Editing a nanobody against a CHC2 zinc finger protein

The target was a CHC2 zinc finger domain-containing protein from an unclassified Faecalibacterium.

Target sequence: MSLYQKIKSAITVRQVGEMYGMEPDRHGMVCCPFHSDSDPSMKLNDTYYYCFGCGANGDAIDLTAKLFDLNPRQAAEKLASDFGLDPDKPPANAIALPPPSAA

Starting nanobody, numbered sequentially like the target: QVQLQESGGGLVQPGGSLRLSCAASGDISYIYLEGWYRQSPGKQRELVATIDDDGFTYHVYSVKGRFTISRENAKNAWYLQMNSLKPEDTGVYYCHALDEDLTQSWGQGTQVTVSS

Folding the sequences together gives this model.
């Protein structure tokens, strides 16, 4: 199983947003970091995100890559490090580490 | 890849109503997001409304209260009910899908013309 597949099975896009300082509401809505908007316009779902204001979209790796200006391999390695995943071992029972809520 | 076909466009008077339909066919994978976009002459294509796989709907401000997106999963179809139409709503309306592979699919467009 590739590092990309391990990340997709272990980490939700909502969890990525929470890890990196986004504060999604109960529906997953958050202010988009990629365009200027005072209203929440981006939805963070389990396997994808979509911004209704600017059209930015992707999976957990795409979100991380865009947030930190990384290529996909760098983004995957960052996620594995930040979420405590072992990139060299197959997941036995993959569990994403929940980030602490700021509120 | 999913294939999309719009129907229901036409000419209507201001204040009138139309219902657009989008039928999905072909290699129908799991669809994350279904939507409607429009393009007026001389302008860029813009979002009108979406419905996602959780059933969450989003409508742009200019159409809130007048347009309603809905979905009929048994028919692989989604709809845009357009009420209280204005001349500013004139344009080509495109249905749109984002699938689980993050591939976007577009219909060919249906003309909506609102004129007196």
């Amino acid at each position: 199983m590739s590092l990309y597949q391990k990340i997709k099975s272990a980490i939700t896009v909502r969890q990525v947003g929470e890890m990196y300082g986004m504060e999604p509401d109960r529906h997953g809505m958050v202010c988009c970091p990629f365009h200027s908007d005072s209203d929440p316009s981006m939805k963070l779902n389990d396997t994808y995100y979509y911004c209704f204001g600017c059209g930015a979209n992707g999976d957990a790796i795409d979100l991380t890559a865009k947030l930190f200006d990384l290529n996909p391999r760098q983004a995957a390695e960052k996620l594995a490090s930040d979420f405590g995943l072992d990139p060299d071992k197959p997941p036995a029972n993959a569990i994403a580490l929940p980030p602490p809520s700021a509120a | 890849q999913v294939q999309l076909q719009e129907s229901g466009g036409g000419l209507v008077q201001p204040g009138g109503s139309l219902r657009l339909s989008c039928a999905a066919s072909g290699d129908i994978s799991y669809i994350y997001l279904e939507g409607w976009y429009r393009q007026s002459p001389g302008k860029q294509r813009e979002l009108v409304a979406t419905i996602d796989d959780d059933g969450f709907t989003y409508h742009v401000y200019s159409v809130k209260g007048r347009f309603t997106i809905s979905r009929e999963n048994a028919k692989n179809a989604w709809y845009l009910q357009m009420n209280s139409l204005k001349p500013e709503d004139t344009g080509v309306y495109y249905c749109h899908a984002l699938d689980e592979d993050l591939t976007q699919s577009w219909g060919q467009g249906t003309q909506v013309t609102v004129s007196s």

All structures and outcomes described here are model predictions, and none has been tested by experiment.

The first variant, Tyr32Trp + Tyr58Phe, greatly underperformed the starting nanobody in silico. Binder Tyr32 in CDR1 had hydrogen-bonded to target Thr47 and the Tyr48 backbone, while binder Tyr58 in CDR2 had rested on target Phe52. The variant had no reliable pose, so the cause stayed unclear.

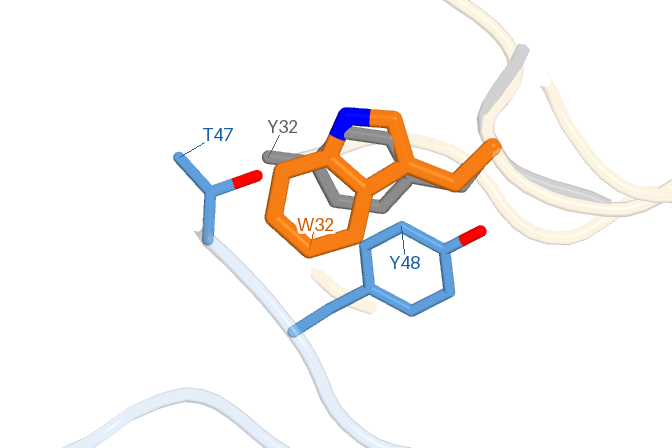
Tyr32Trp near target Thr47 and Tyr48, overlaid on the earlier pose, with the old side chain gray, the new one orange and target residues blue. These views use one predicted model apiece and draw its polar contacts as dashes; the text counts only contacts that most of the models share.

Leu33Phe + Asp54Trp + Leu98Gln underperformed the start by a wide margin. Both leucines had touched target Tyr50, and binder Asp54 had formed a salt bridge with target Lys43. Losing that charge pair may have mattered, but no dependable complex emerged to show it.

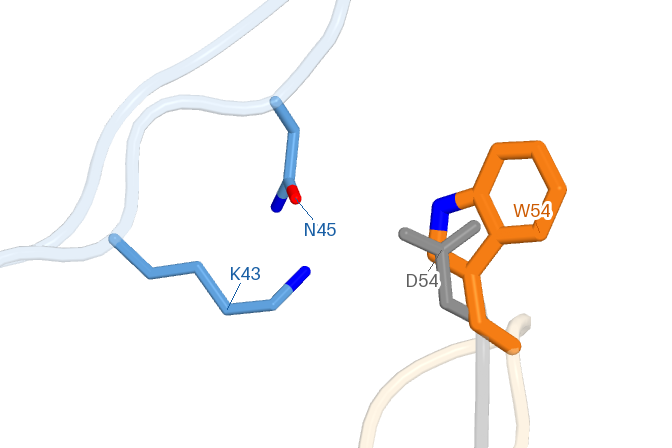
Asp54Trp near target Lys43 and Asn45, overlaid on the earlier pose.

With Leu33Phe + Thr50Ile, the nanobody fell far below the start. Binder Leu33 and Thr50 had lain against target Tyr50 and Phe52, respectively. Larger side chains may have crowded those rings, although their placement was uncertain.

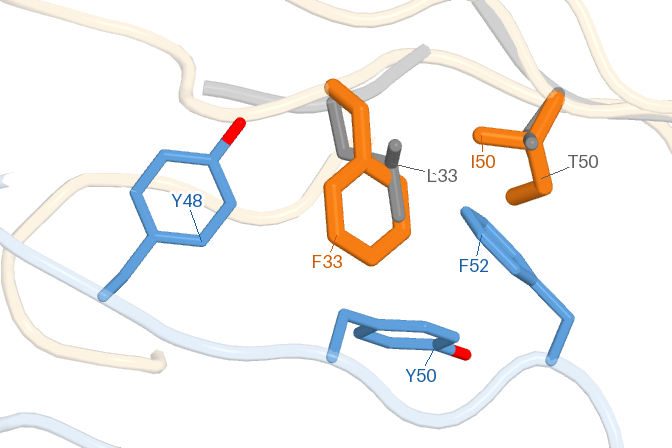
Leu33Phe + Thr50Ile near target Tyr48, Tyr50 and Phe52, overlaid on the earlier pose.

Leu98Phe + Asp99Met outperformed the start in silico and became the current lead. In CDR3, Leu98 had touched only target Tyr50, whereas phenylalanine also reached Tyr48 and Asn57. Position 99 made no lasting contact before or after. Elsewhere, binder Leu33 gained contact with target Tyr48, and binder Gln104 packed against and hydrogen-bonded to target Tyr50, while binder Tyr32, Tyr37 and Asp53 lost hydrogen bonds. Broader aromatic packing plausibly outweighed those losses, though neither edit was tested alone.

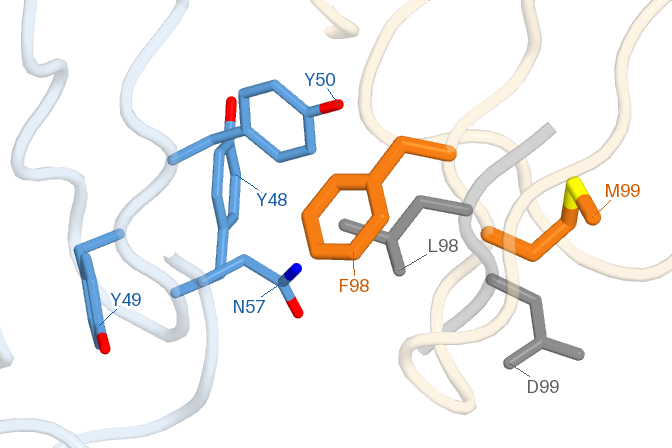
Leu98Phe + Asp99Met with target Tyr48, Tyr49, Tyr50 and Asn57.

Adding Tyr32Leu + Phe56Tyr + Tyr58Ile gave a variant that greatly outperformed the current lead in silico and replaced it. Binder Leu32 stayed against target Tyr48 but lacked tyrosine's hydrogen bond to Thr47. Either ring at binder position 56 touched target His27. Binder Ile58 kept the contacts that tyrosine had by then made with target Met29 and Phe52, but gave up a hydrogen bond to the Pro40 backbone. Compact aliphatic side chains may have fitted better, but the contacts did not explain the gain.

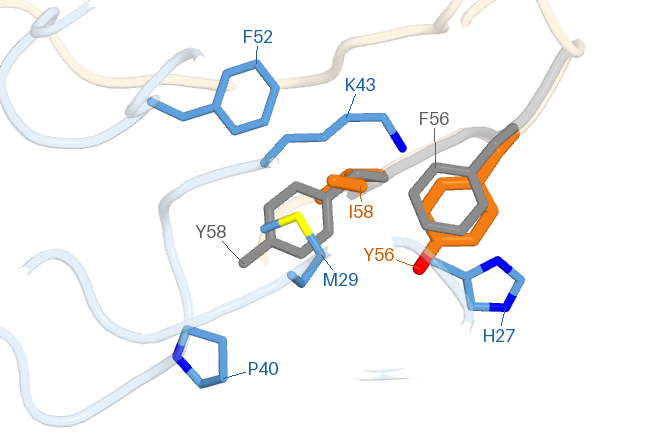
Tyr58Ile + Phe56Tyr with target His27, Met29, Pro40 and Phe52.

Leu32Val + Leu33Asp underperformed the new lead severely and could not be placed with confidence. Both leucines had touched target Tyr48, and binder Leu33 had also reached target Tyr50 and Phe52. Burying a charged aspartate among these rings would probably be costly.

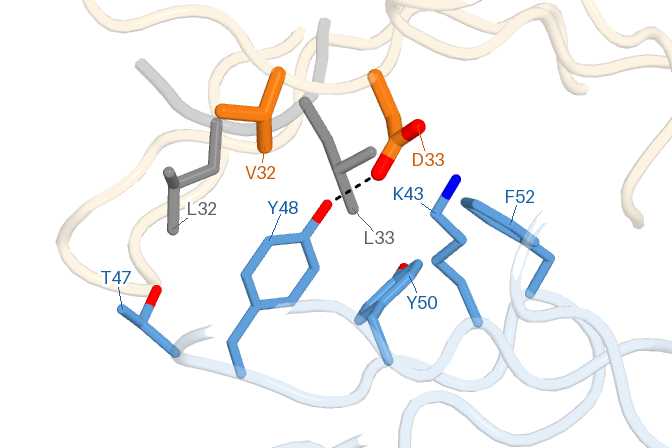
Leu32Val + Leu33Asp with target Tyr48, Tyr50 and Phe52.

Next came Leu33Tyr + Thr50Arg + His96Val, which did far worse in silico than the current lead. The edits enlarged binder Leu33, put a long, charged side chain where threonine had met target Phe52, and removed the histidine that hydrogen-bonded to target Tyr50. Any of these could have contributed, and the new pose was unreliable.

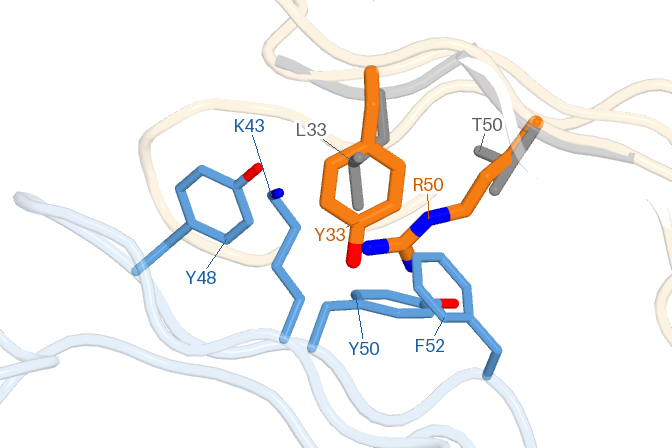
Leu33Tyr + Thr50Arg near target Tyr48, Tyr50 and Phe52, overlaid on the earlier pose.

Leu33Gly + Asp52Glu + Tyr56His underperformed heavily, leaving its position on the target unresolved. Glycine removed the side chain spanning the target's aromatic patch. Glutamate kept the charge of binder Asp52, but its extra length may have disturbed the salt bridge with target Lys43. Histidine offered a smaller ring to target His27.

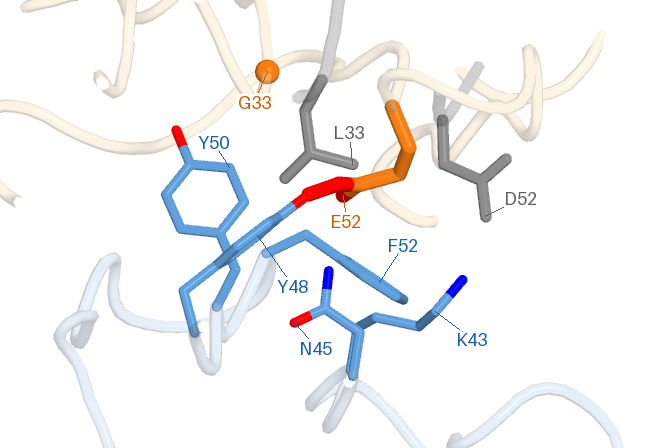
Asp52Glu + Leu33Gly with target Lys43, Tyr48, Tyr50 and Phe52.

For Thr50Met + Gln104Tyr, the computed result was far below the current lead. Methionine touched target Phe52 as threonine had, but binder Tyr104 lost glutamine's hydrogen bond and packing with target Tyr50 and found no stable partner. That loss was a plausible cause, although a penalty from methionine could not be excluded.

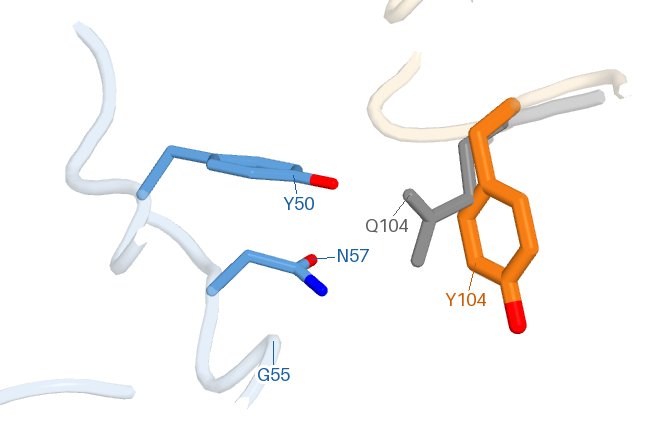
Gln104Tyr with target Tyr50, Gly55 and Asn57.

Leu33Asn + Tyr56Ile + Leu102Val greatly underperformed in silico. It put a polar amide where leucine had met the target's rings, removed the ring beside target His27, and shortened binder Leu102, which had covered target Gly58 and Asp59. Poorer packing was a reasonable guess, but the new contacts could not be established.

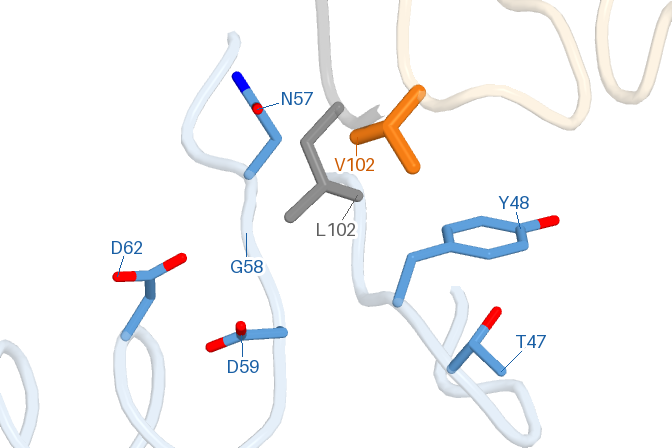
Leu102Val with target Asn57, Gly58, Asp59 and Asp62.

The CDR3 variant Phe98Gly + Leu102His + Gln104Tyr trailed the current lead by a large margin and had no trustworthy pose. It removed the ring lying against target Tyr48, Tyr50 and Asn57, the leucine over Gly58, and the amide bonded to Tyr50. Glycine may also have loosened the loop.

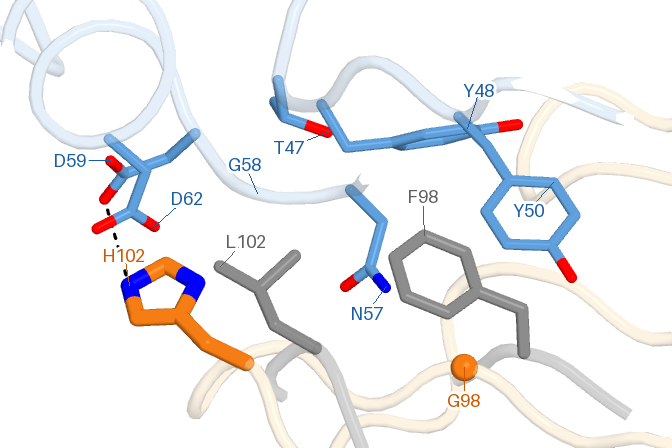
Leu102His + Phe98Gly with target Tyr48, Tyr50, Asn57 and Gly58.

Tyr56Phe + Phe98Tyr performed about level with the current lead in silico and was not carried forward. Binder Phe56 still touched target His27. Binder Tyr98 kept phenylalanine's packing and added hydrogen bonds to target Asn57 and the Gly58 backbone. Those bonds may only have repaid the cost of taking a hydroxyl out of water, or the two edits may have offset each other.

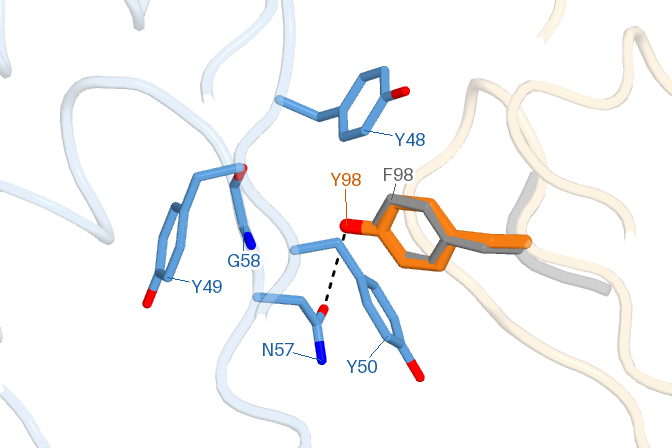
Phe98Tyr with target Tyr48, Tyr50, Asn57 and Gly58.

With Ser29Pro + Asp101Gly, the nanobody outperformed the current lead in silico, and both edits were kept. Neither position, in CDR1 and CDR3 respectively, touched the target consistently before or after, so contacts did not account for the gain. Proline restricts a backbone and glycine frees it, which suggested a possible effect on loop shape.

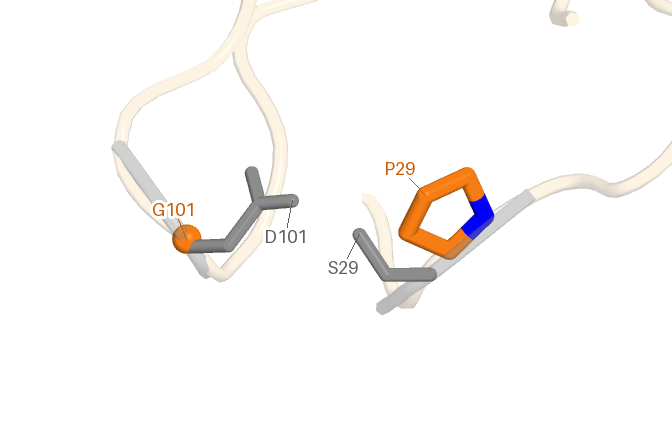
Ser29Pro + Asp101Gly, with no target residue close enough to draw.

Tyr56Ser + Leu102Pro sharply underperformed this updated lead. Binder Ser56 only grazed target His27, where tyrosine had packed. Binder Pro102 lost leucine's contacts with target Gly58 and Asp59 and merely brushed Asn57. Both replacements appeared to cover too little of the target.

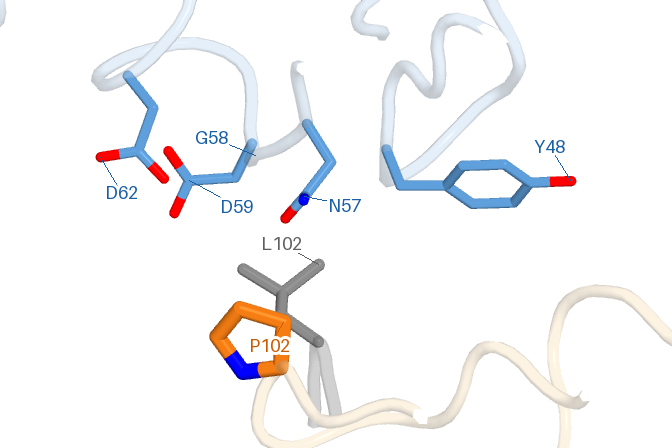
Leu102Pro with target Asn57, Gly58 and Asp59.

Leu33Phe + Phe98His + Gln104Thr came out far behind in silico, with no well-defined complex. All three original side chains had met target Tyr50. Extra bulk at binder position 33, a more polar ring at 98 or a shorter reach at 104 could each have disrupted that cluster.

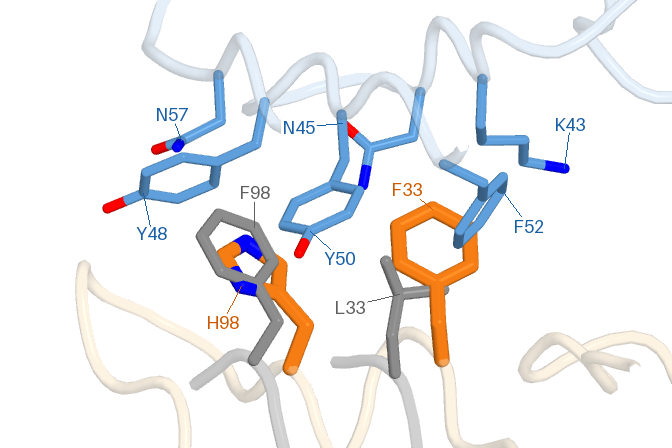
Leu33Phe + Phe98His with target Tyr48, Tyr50, Phe52 and Asn57.

Tyr56Ser + Phe98Ile underperformed the current lead by a wide margin. The binder lost its ring against target His27 and its ring against Tyr48, Tyr50 and Asn57. Branched isoleucine may have been a poor substitute for a flat face, but the pose was too uncertain to tell.

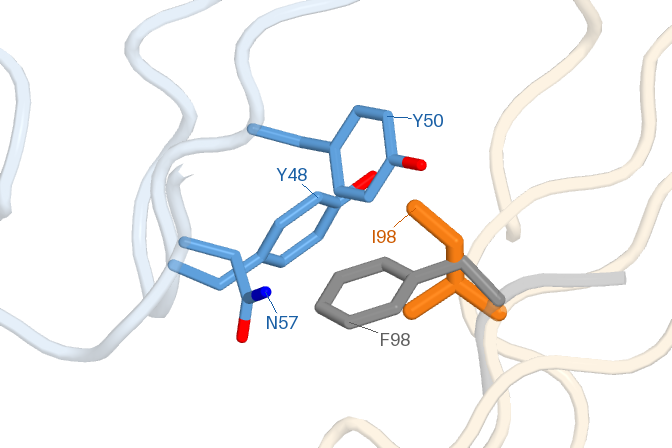
Phe98Ile with target Tyr48, Tyr50 and Asn57.

Tyr56Trp + Phe98Trp greatly underperformed in silico and yielded no credible pose. Both positions remained aromatic, so aromatic character alone was insufficient. Tryptophan may have been too large beside target His27, beside Tyr48 and Tyr50, or at both sites.

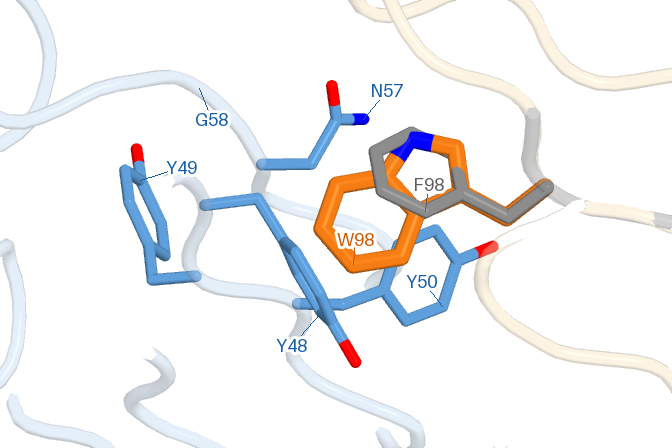
Phe98Trp near target Tyr48, Tyr50 and Asn57, overlaid on the earlier pose.

The best design carried Ser29Pro + Tyr32Leu + Phe56Tyr + Tyr58Ile + Leu98Phe + Asp99Met + Asp101Gly. It far outperformed the start in silico, and its interface was predicted with confidence.

Final sequence: QVQLQESGGGLVQPGGSLRLSCAASGDIPYILLEGWYRQSPGKQRELVATIDDDGYTIHVYSVKGRFTISRENAKNAWYLQMNSLKPEDTGVYYCHAFMEGLTQSWGQGTQVTVSS

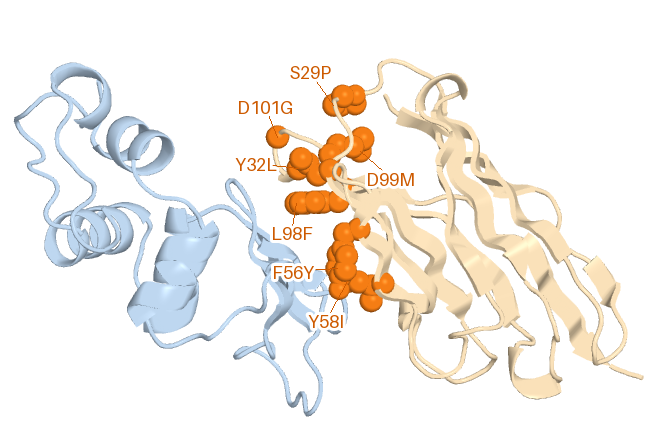
The whole final complex, with the target pale blue, the binder pale orange and side chains that differ from the start as orange spheres.

The predictions favored a binder that covered target Tyr48, Tyr50 and Phe52 with well-sized, mostly hydrophobic side chains. Binder Leu33 spanned these rings, with Leu32 also on target Tyr48, and binder Leu47, Thr50 and Ile58 on target Phe52. Phenylalanine or tyrosine suited both binder position 98, against target Tyr48, Tyr50 and Asn57, and binder position 56, against target His27. Around this core, binder Asp52 paired with target Lys43, binder His96 and Gln104 hydrogen-bonded to target Tyr50, and binder Leu102 covered target Gly58 and Asp59. Binder Pro29 and Gly101 were favored together despite making no steady contact.

The predictions disfavored every variant that replaced binder Leu33, Thr50, Leu102 or Gln104, introduced tryptophan, or swapped the rings at 56 or 98 for smaller side chains. Because edits always came in groups, these warnings applied to combinations and did not establish the cost of any single edit.